# Side-chain requirements of a minibinder against an EVE domain-containing protein

The target is an EVE domain-containing protein from Gammaproteobacteria: MRTIFWRVAYEDEQLGEILKSKALVLPDLSRWPIAKNKNEEKIVSELKVGHFVLMANFNPNNEIGTVKGVGKITKNDVGSVEVEWKRPIPSWSLTPNAQGGVQEWRNEGVFCFDAEPAKRYKLQALTSKLFTAHNK

The starting design is an 80-residue minibinder: MKRPPGWSREQVVRDLFDFLEAFVRRHGLGPEGQEAQRMVLHVAFEVAEDDPKAYELVMRREDEYEERFEEAARRRAAAQ

The site has a helical edge, where target residues Asp12, Glu13, Leu15, Gly16 and Lys20 lie, and a loop running from Arg87 through Ile89 and Pro90 to Ser91. The target's strands contribute Ile64, Lys68 and Ser93. The binder meets this surface mainly with its second and third helices. All structures and binding effects described here are computed, not measured. Each variant is built on, and compared with, the current lead, meaning the best design up to that point.

## The helical edge and the approach to Lys68

The first variant changes Glu56 to Leu in the binder's third helix, where the glutamate rests against the similarly charged target Glu13. It shows greatly improved predicted binding. The leucine lies against both Asp12 and Glu13 of the target, while binder Glu70 loses a hydrogen bond to target Ser93. Relief of charge repulsion is the likely benefit, and this variant becomes the current lead.

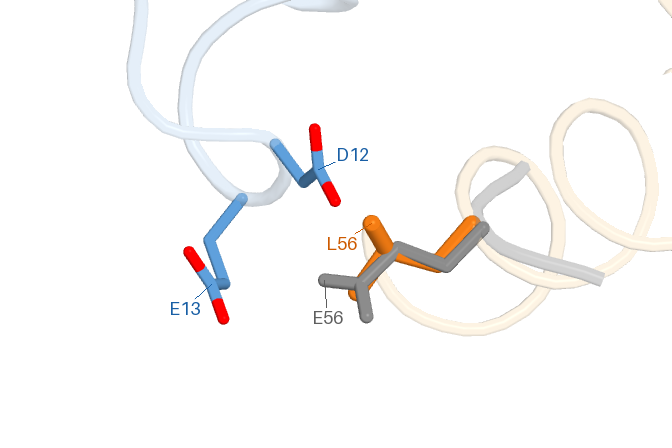
Glu56 to Leu beside target Asp12 and Glu13, with the old side chain in gray, the new one in orange and target residues in blue. The close-ups each come from a single predicted structure, whose polar contacts are dashed; only those that persist from model to model count as bonds in the text.

Further along that helix, Glu62 to Ile replaces a residue that forms a salt bridge with target Lys68, touches target Ser91 and hydrogen-bonds to its backbone. Binding drops sharply in the model, and the mutation is not kept. The binder can no longer be placed reliably, probably because a hydrocarbon side chain can make neither polar interaction.

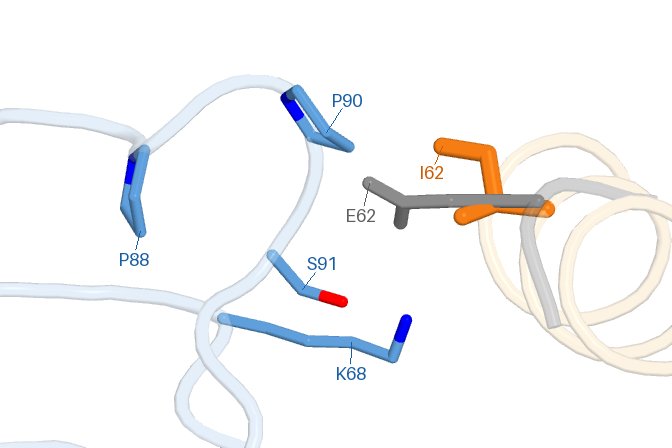
Glu62 to Ile, laid onto the earlier design's pose, with target Lys68, Pro88, Pro90 and Ser91.

The next variant combines Phe45 to Tyr, in the second helix, with Leu56 to Ala. Phe45 lies against target Arg87 and Ile89, and Leu56 against the target's acidic pair. Following these mutations, the binder is predicted to bind about as strongly as before, so the lead stands. Tyr45 retains only the Arg87 contact, Ala56 has no lasting partner, and binder Met59 loses touch with target Leu15. Unless the two mutations offset each other, shedding the acid at position 56 seems to matter more than gaining leucine's bulk.

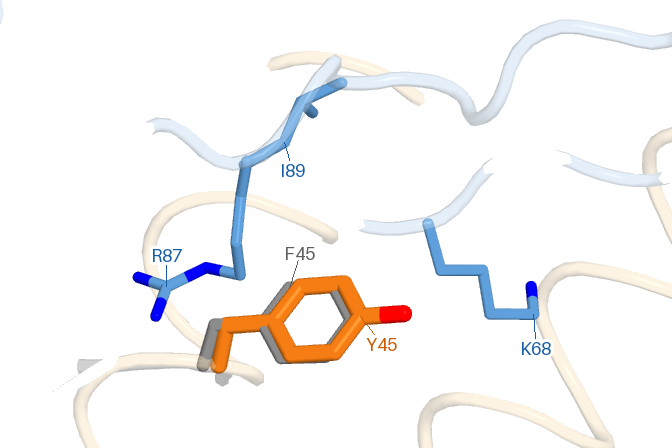
Phe45 to Tyr with target Lys68, Arg87 and Ile89.

## The Ile89 loop and the surface around Lys68

Leu41 to Ala and His42 to Glu together alter two second-helix residues that cover target Ile89, with Leu41 also reaching target Pro90. Checked in silico, the pair looks like a major downgrade and is set aside. No dependable binding arrangement emerges. Shrinking one side chain and charging its neighbour plausibly spoils the fit to this nonpolar patch, although their effects cannot be separated.

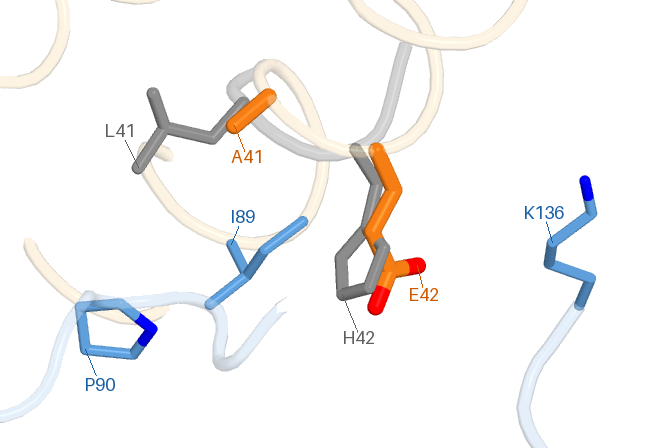
Leu41 to Ala and His42 to Glu with target Ile89, Pro90 and Lys136.

Another variant pairs Arg38 to Asp with Glu62 to Ile. Arg38, in the second helix, sits near the like charge of target Lys136, while Glu62 engages target Lys68 and Ser91. Predicted affinity falls far below that of the current lead, which is retained. The binder's position is again uncertain. Because Glu62 to Ile is very damaging alone, the result says little about Asp38, except that it offers no rescue.

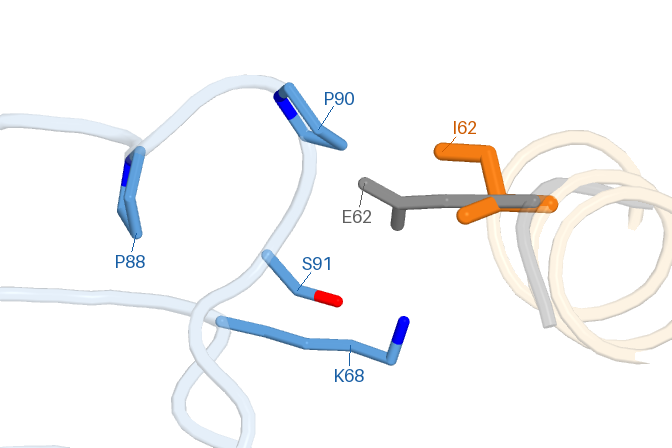
Glu62 to Ile in the double variant, superimposed on the earlier design's pose, with target Lys68, Pro88, Pro90 and Ser91.

Met59 to Gln changes a third-helix residue nestled against target Asp12, Leu15 and Lys68. Binding is expected to deteriorate severely, so methionine stays. Gln59 makes a backbone hydrogen bond with target Lys68, but the earlier packing disappears, as does the salt bridge from binder Asp50 to target Lys20. The position appears to need a flexible, nonpolar side chain, for which an amide of similar length is a poor substitute.

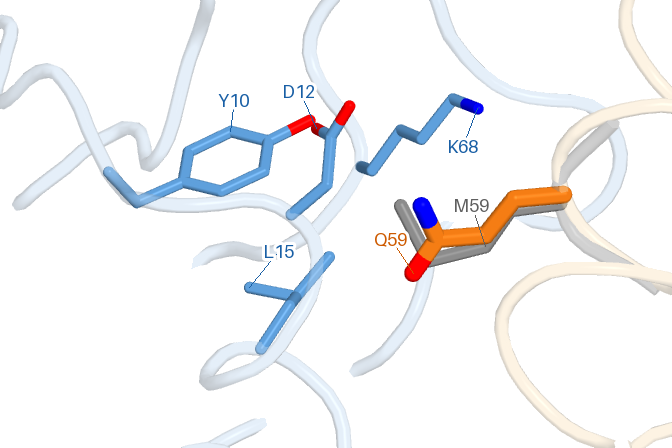
Met59 to Gln with target Tyr10, Asp12, Leu15 and Lys68.

Phe45 to Glu and Met59 to Asp place acids at that same methionine position and at the ring that meets target Arg87 and Ile89. The variant shows greatly reduced binding in the calculation and is discarded. With no trustworthy structure for the complex, the explanation is tentative: two hydrophobic side chains are lost, and Asp59 would bring negative charge near target Asp12. Neither mutation can be blamed individually.

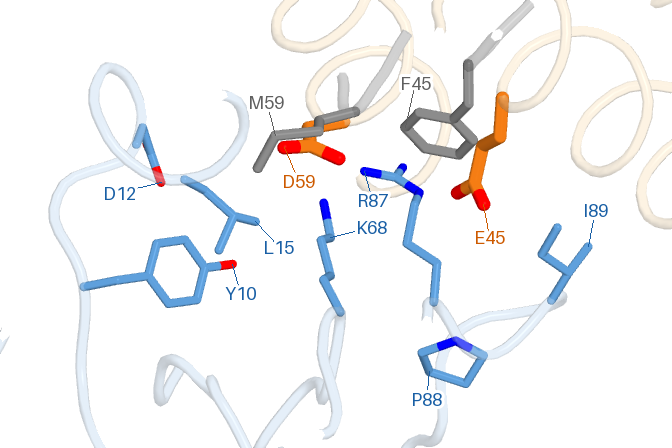
Met59 to Asp and Phe45 to Glu, with target residues including Asp12, Leu15, Lys68, Arg87 and Ile89.

Arg38 to Pro removes the binder's positive charge near target Lys136. Following this mutation, the binder is predicted to bind much more weakly, and the lead is unchanged. The proline only grazes target Ile89. That contact hardly explains so large a loss, but proline lacks the backbone amide hydrogen used in helical bonding and may distort the second helix.

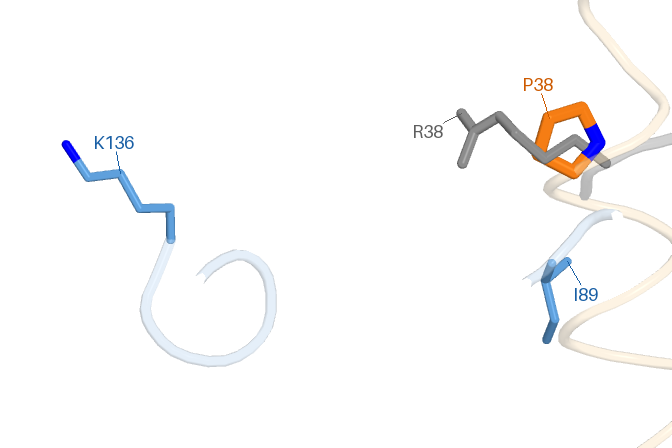
Arg38 to Pro with target Ile89 and Lys136.

## The third helix along the target's strands and edge

Glu62 to Arg reverses the charge of the binder residue that links target Lys68 and Ser91. In silico this looks like a steep downgrade, and it is not carried forward. The model finds no convincing placement for the binder. Arginine would probably repel the lysine, and since neutral isoleucine also fares badly, the glutamate's own interactions seem to be what matters.

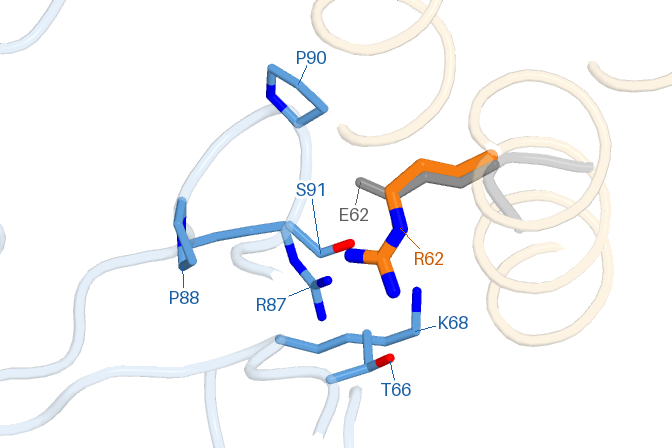
Glu62 to Arg, overlaid on the earlier design's pose, with target residues including Lys68, Arg87, Pro90 and Ser91.

Glu70 to Arg reverses a charge about two turns further along the helix, where the glutamate only brushes target Ser93. Computed affinity rises, and the variant becomes the current lead. Arg70 forms a hydrogen bond to that serine, suggesting that a longer side chain rich in hydrogen-bond donors reaches this strand more readily.

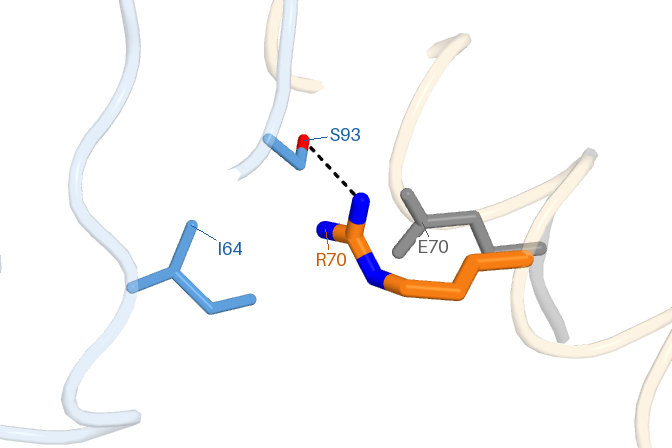
Glu70 to Arg with target Ile64 and Ser93.

Asp63 to Lys alters the binder's other salt-bridge partner for target Lys68. Binding is predicted to deteriorate greatly, so the aspartate is retained. No bound arrangement can be assigned with confidence. The likely cause is that an attractive ion pair gives way to two neighbouring positive charges.

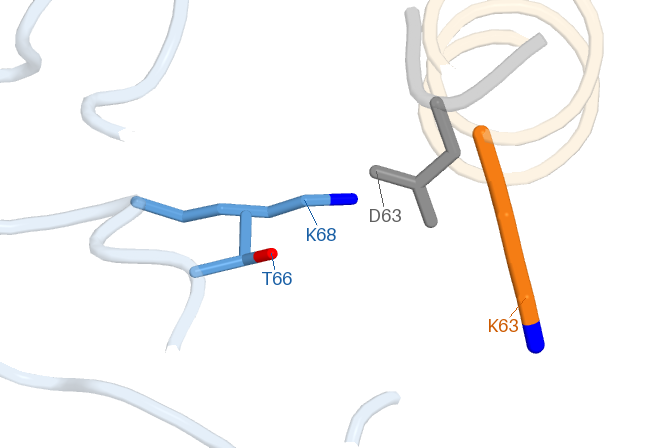
Asp63 to Lys with target Thr66 and Lys68.

Tyr55 to Gln replaces a third-helix side chain that lies against target Gly16 and Arg87 and hydrogen-bonds to the latter. The variant shows essentially unchanged modelled binding and does not displace the lead. Glutamine preserves the Gly16 contact and the hydrogen bond, so the ring's packing against Arg87 appears dispensable. The salt bridge from binder Asp50 to target Lys20 also disappears, which suggests that its loss is not the main problem with Met59 to Gln.

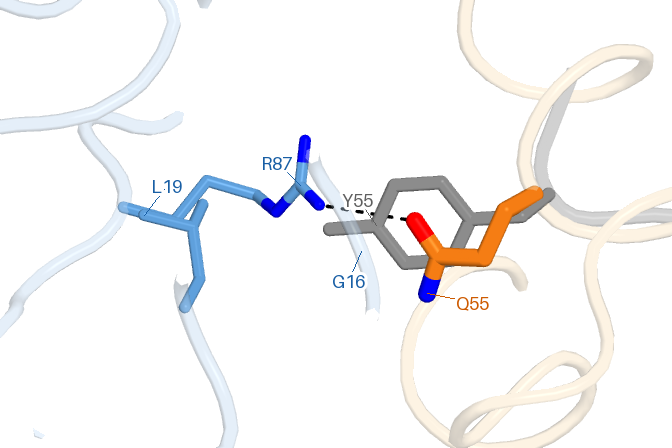
Tyr55 to Gln with target Gly16, Leu19 and Arg87.

## The loop from Arg87 to Ser91

Arg9 to Ala is combined with Glu66 to Gln. Arg9, in the binder's first helix, has no persistent target contact, whereas Glu66, in the third, rests on target Pro90. Binding rises according to the model, and both mutations enter the current lead. Ala9 likewise has no partner, while Gln66 keeps the Pro90 contact and adds a hydrogen bond to the backbone of target Ser91. An amide can donate such a bond where a carboxylate cannot, which offers a plausible explanation, but neither mutation is tested alone.

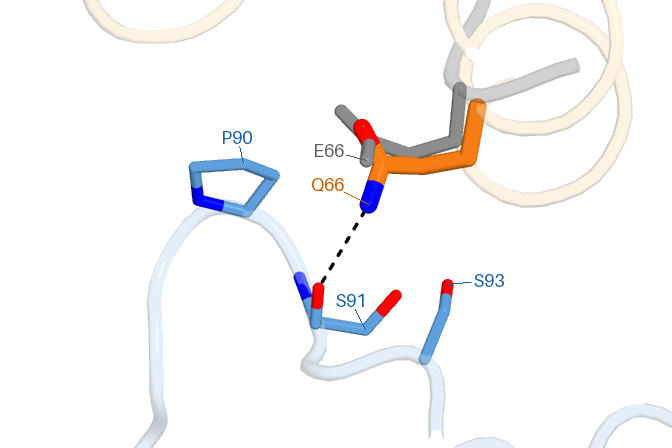
Glu66 to Gln with target Pro90, Ser91 and Ser93.

Leu41 to Asp changes the binder residue lying across target Ile89 and Pro90. Following this mutation, the binder is expected to bind more weakly, and leucine stays. The aspartate makes only glancing contact with Ile89. Binder Arg38 now reaches target Pro90, but binder Tyr55, Glu62 and Gln66 lose their packing against target Arg87, Ser91 and Pro90, respectively. A short, charged group seems ill suited to this hydrophobic patch and may loosen the fit along the loop.

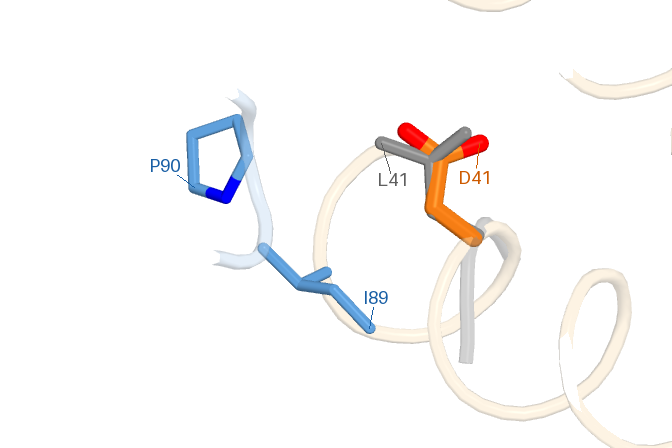
Leu41 to Asp with target Ile89 and Pro90.

Phe45 to Tyr, now made alone, adds a hydroxyl to the binder ring that touches target Arg87 and Ile89. Checked in silico, it looks neutral, and the lead keeps phenylalanine. Tyrosine again holds the Arg87 contact and gives up Ile89, implying that either aromatic ring serves adequately against the arginine.

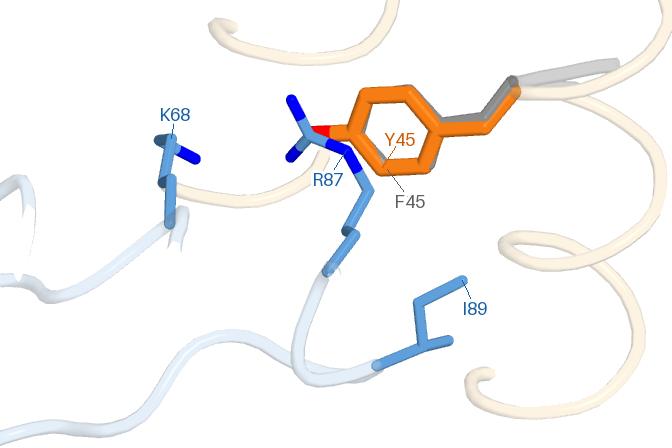
Phe45 to Tyr as a single mutation, with target Lys68, Arg87 and Ile89.

## The binder's outer surface and the flank of Lys68

Arg3 to Leu, in a binder loop, is paired with Arg61 to Leu, in the third helix. Neither arginine touches the target consistently. Predicted affinity stays about level with the current lead, and the pair is not adopted. The leucines also remain out of steady contact, which probably accounts for the result. Binder Gln66 gains a hydrogen bond to target Ser91 without evident benefit.

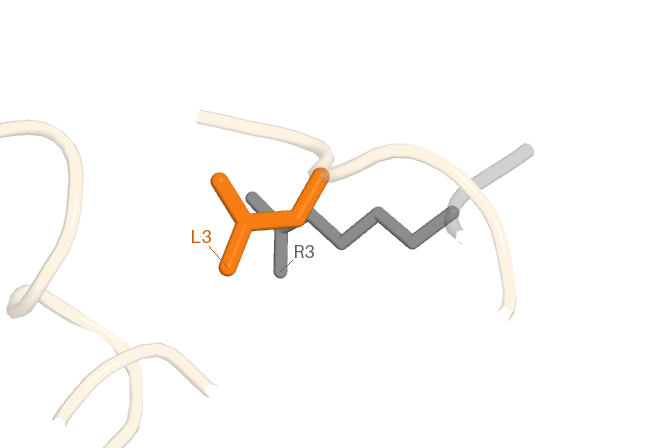
Arg3 to Leu, with the old binder laid onto the new pose and no target residue near enough to be drawn.

Asp63 to Ala removes a binder carboxylate that pairs with target Lys68. Binding is expected to deteriorate markedly, so the lead stands. Alanine makes no sustained target contact, and binder Glu62 stops packing against target Ser91. Alongside Asp63 to Lys, this suggests that losing the salt bridge is costly even when no repulsion is introduced.

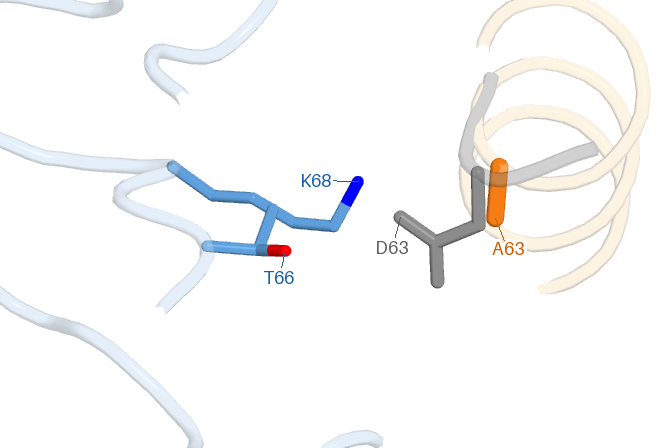
Asp63 to Ala with target Thr66 and Lys68.

Glu67 to Lys reverses a third-helix charge that lightly touches target Asn62. Predicted binding persists almost unchanged, and the glutamate is kept. The lysine finds no stable partner, consistent with a peripheral position where the sign of the charge matters little.

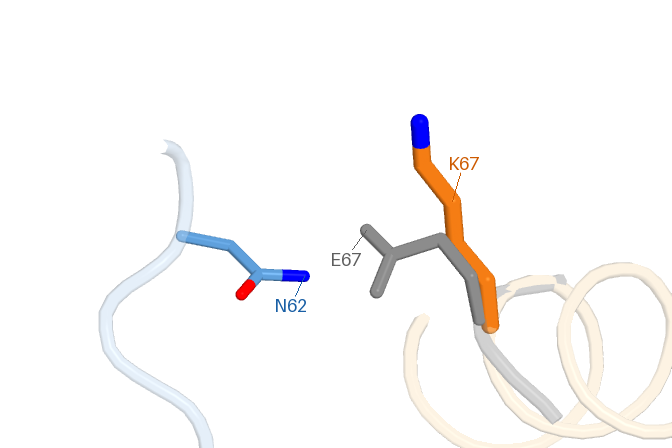
Glu67 to Lys with target Asn62.

## The interface as a whole

The best design carries Arg9 to Ala, Glu56 to Leu, Glu66 to Gln and Glu70 to Arg. It is predicted to bind far better than the starting design, and its interface is modelled with confidence.

Its sequence is: MKRPPGWSAEQVVRDLFDFLEAFVRRHGLGPEGQEAQRMVLHVAFEVAEDDPKAYLLVMRREDEYQERFREAARRRAAAQ

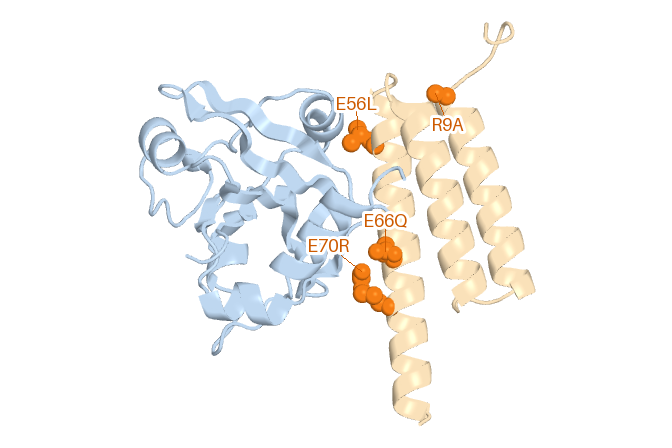
The whole final complex, with the target in pale blue, the binder in pale orange and side chains that differ from the start as orange spheres.

The predictions favor a binder that offers target Lys68 two acids, Glu62 and Asp63, and supports them with nonpolar packing. Binder Met59 fits against target Asp12, Leu15 and Lys68, while binder Leu41 covers target Ile89 and Pro90, with binder His42 alongside. Binder position 45 accepts phenylalanine or tyrosine against target Arg87, and position 55 accepts tyrosine or glutamine, both of which hydrogen-bond to that arginine.

Around this core, the predictions favor an uncharged residue at binder position 56, opposite the target's acidic edge, and arginine at 70 to reach target Ser93. Glutamine at 66 may help through the backbone of target Ser91, although its gain is seen only together with Ala9. Binder positions 3, 61 and 67 appear tolerant. The changes to avoid, on this computed evidence, are neutralizing or reversing either acid at 62 and 63, placing an acid at 41 or 56, making 59 polar, and putting proline into the second helix at 38.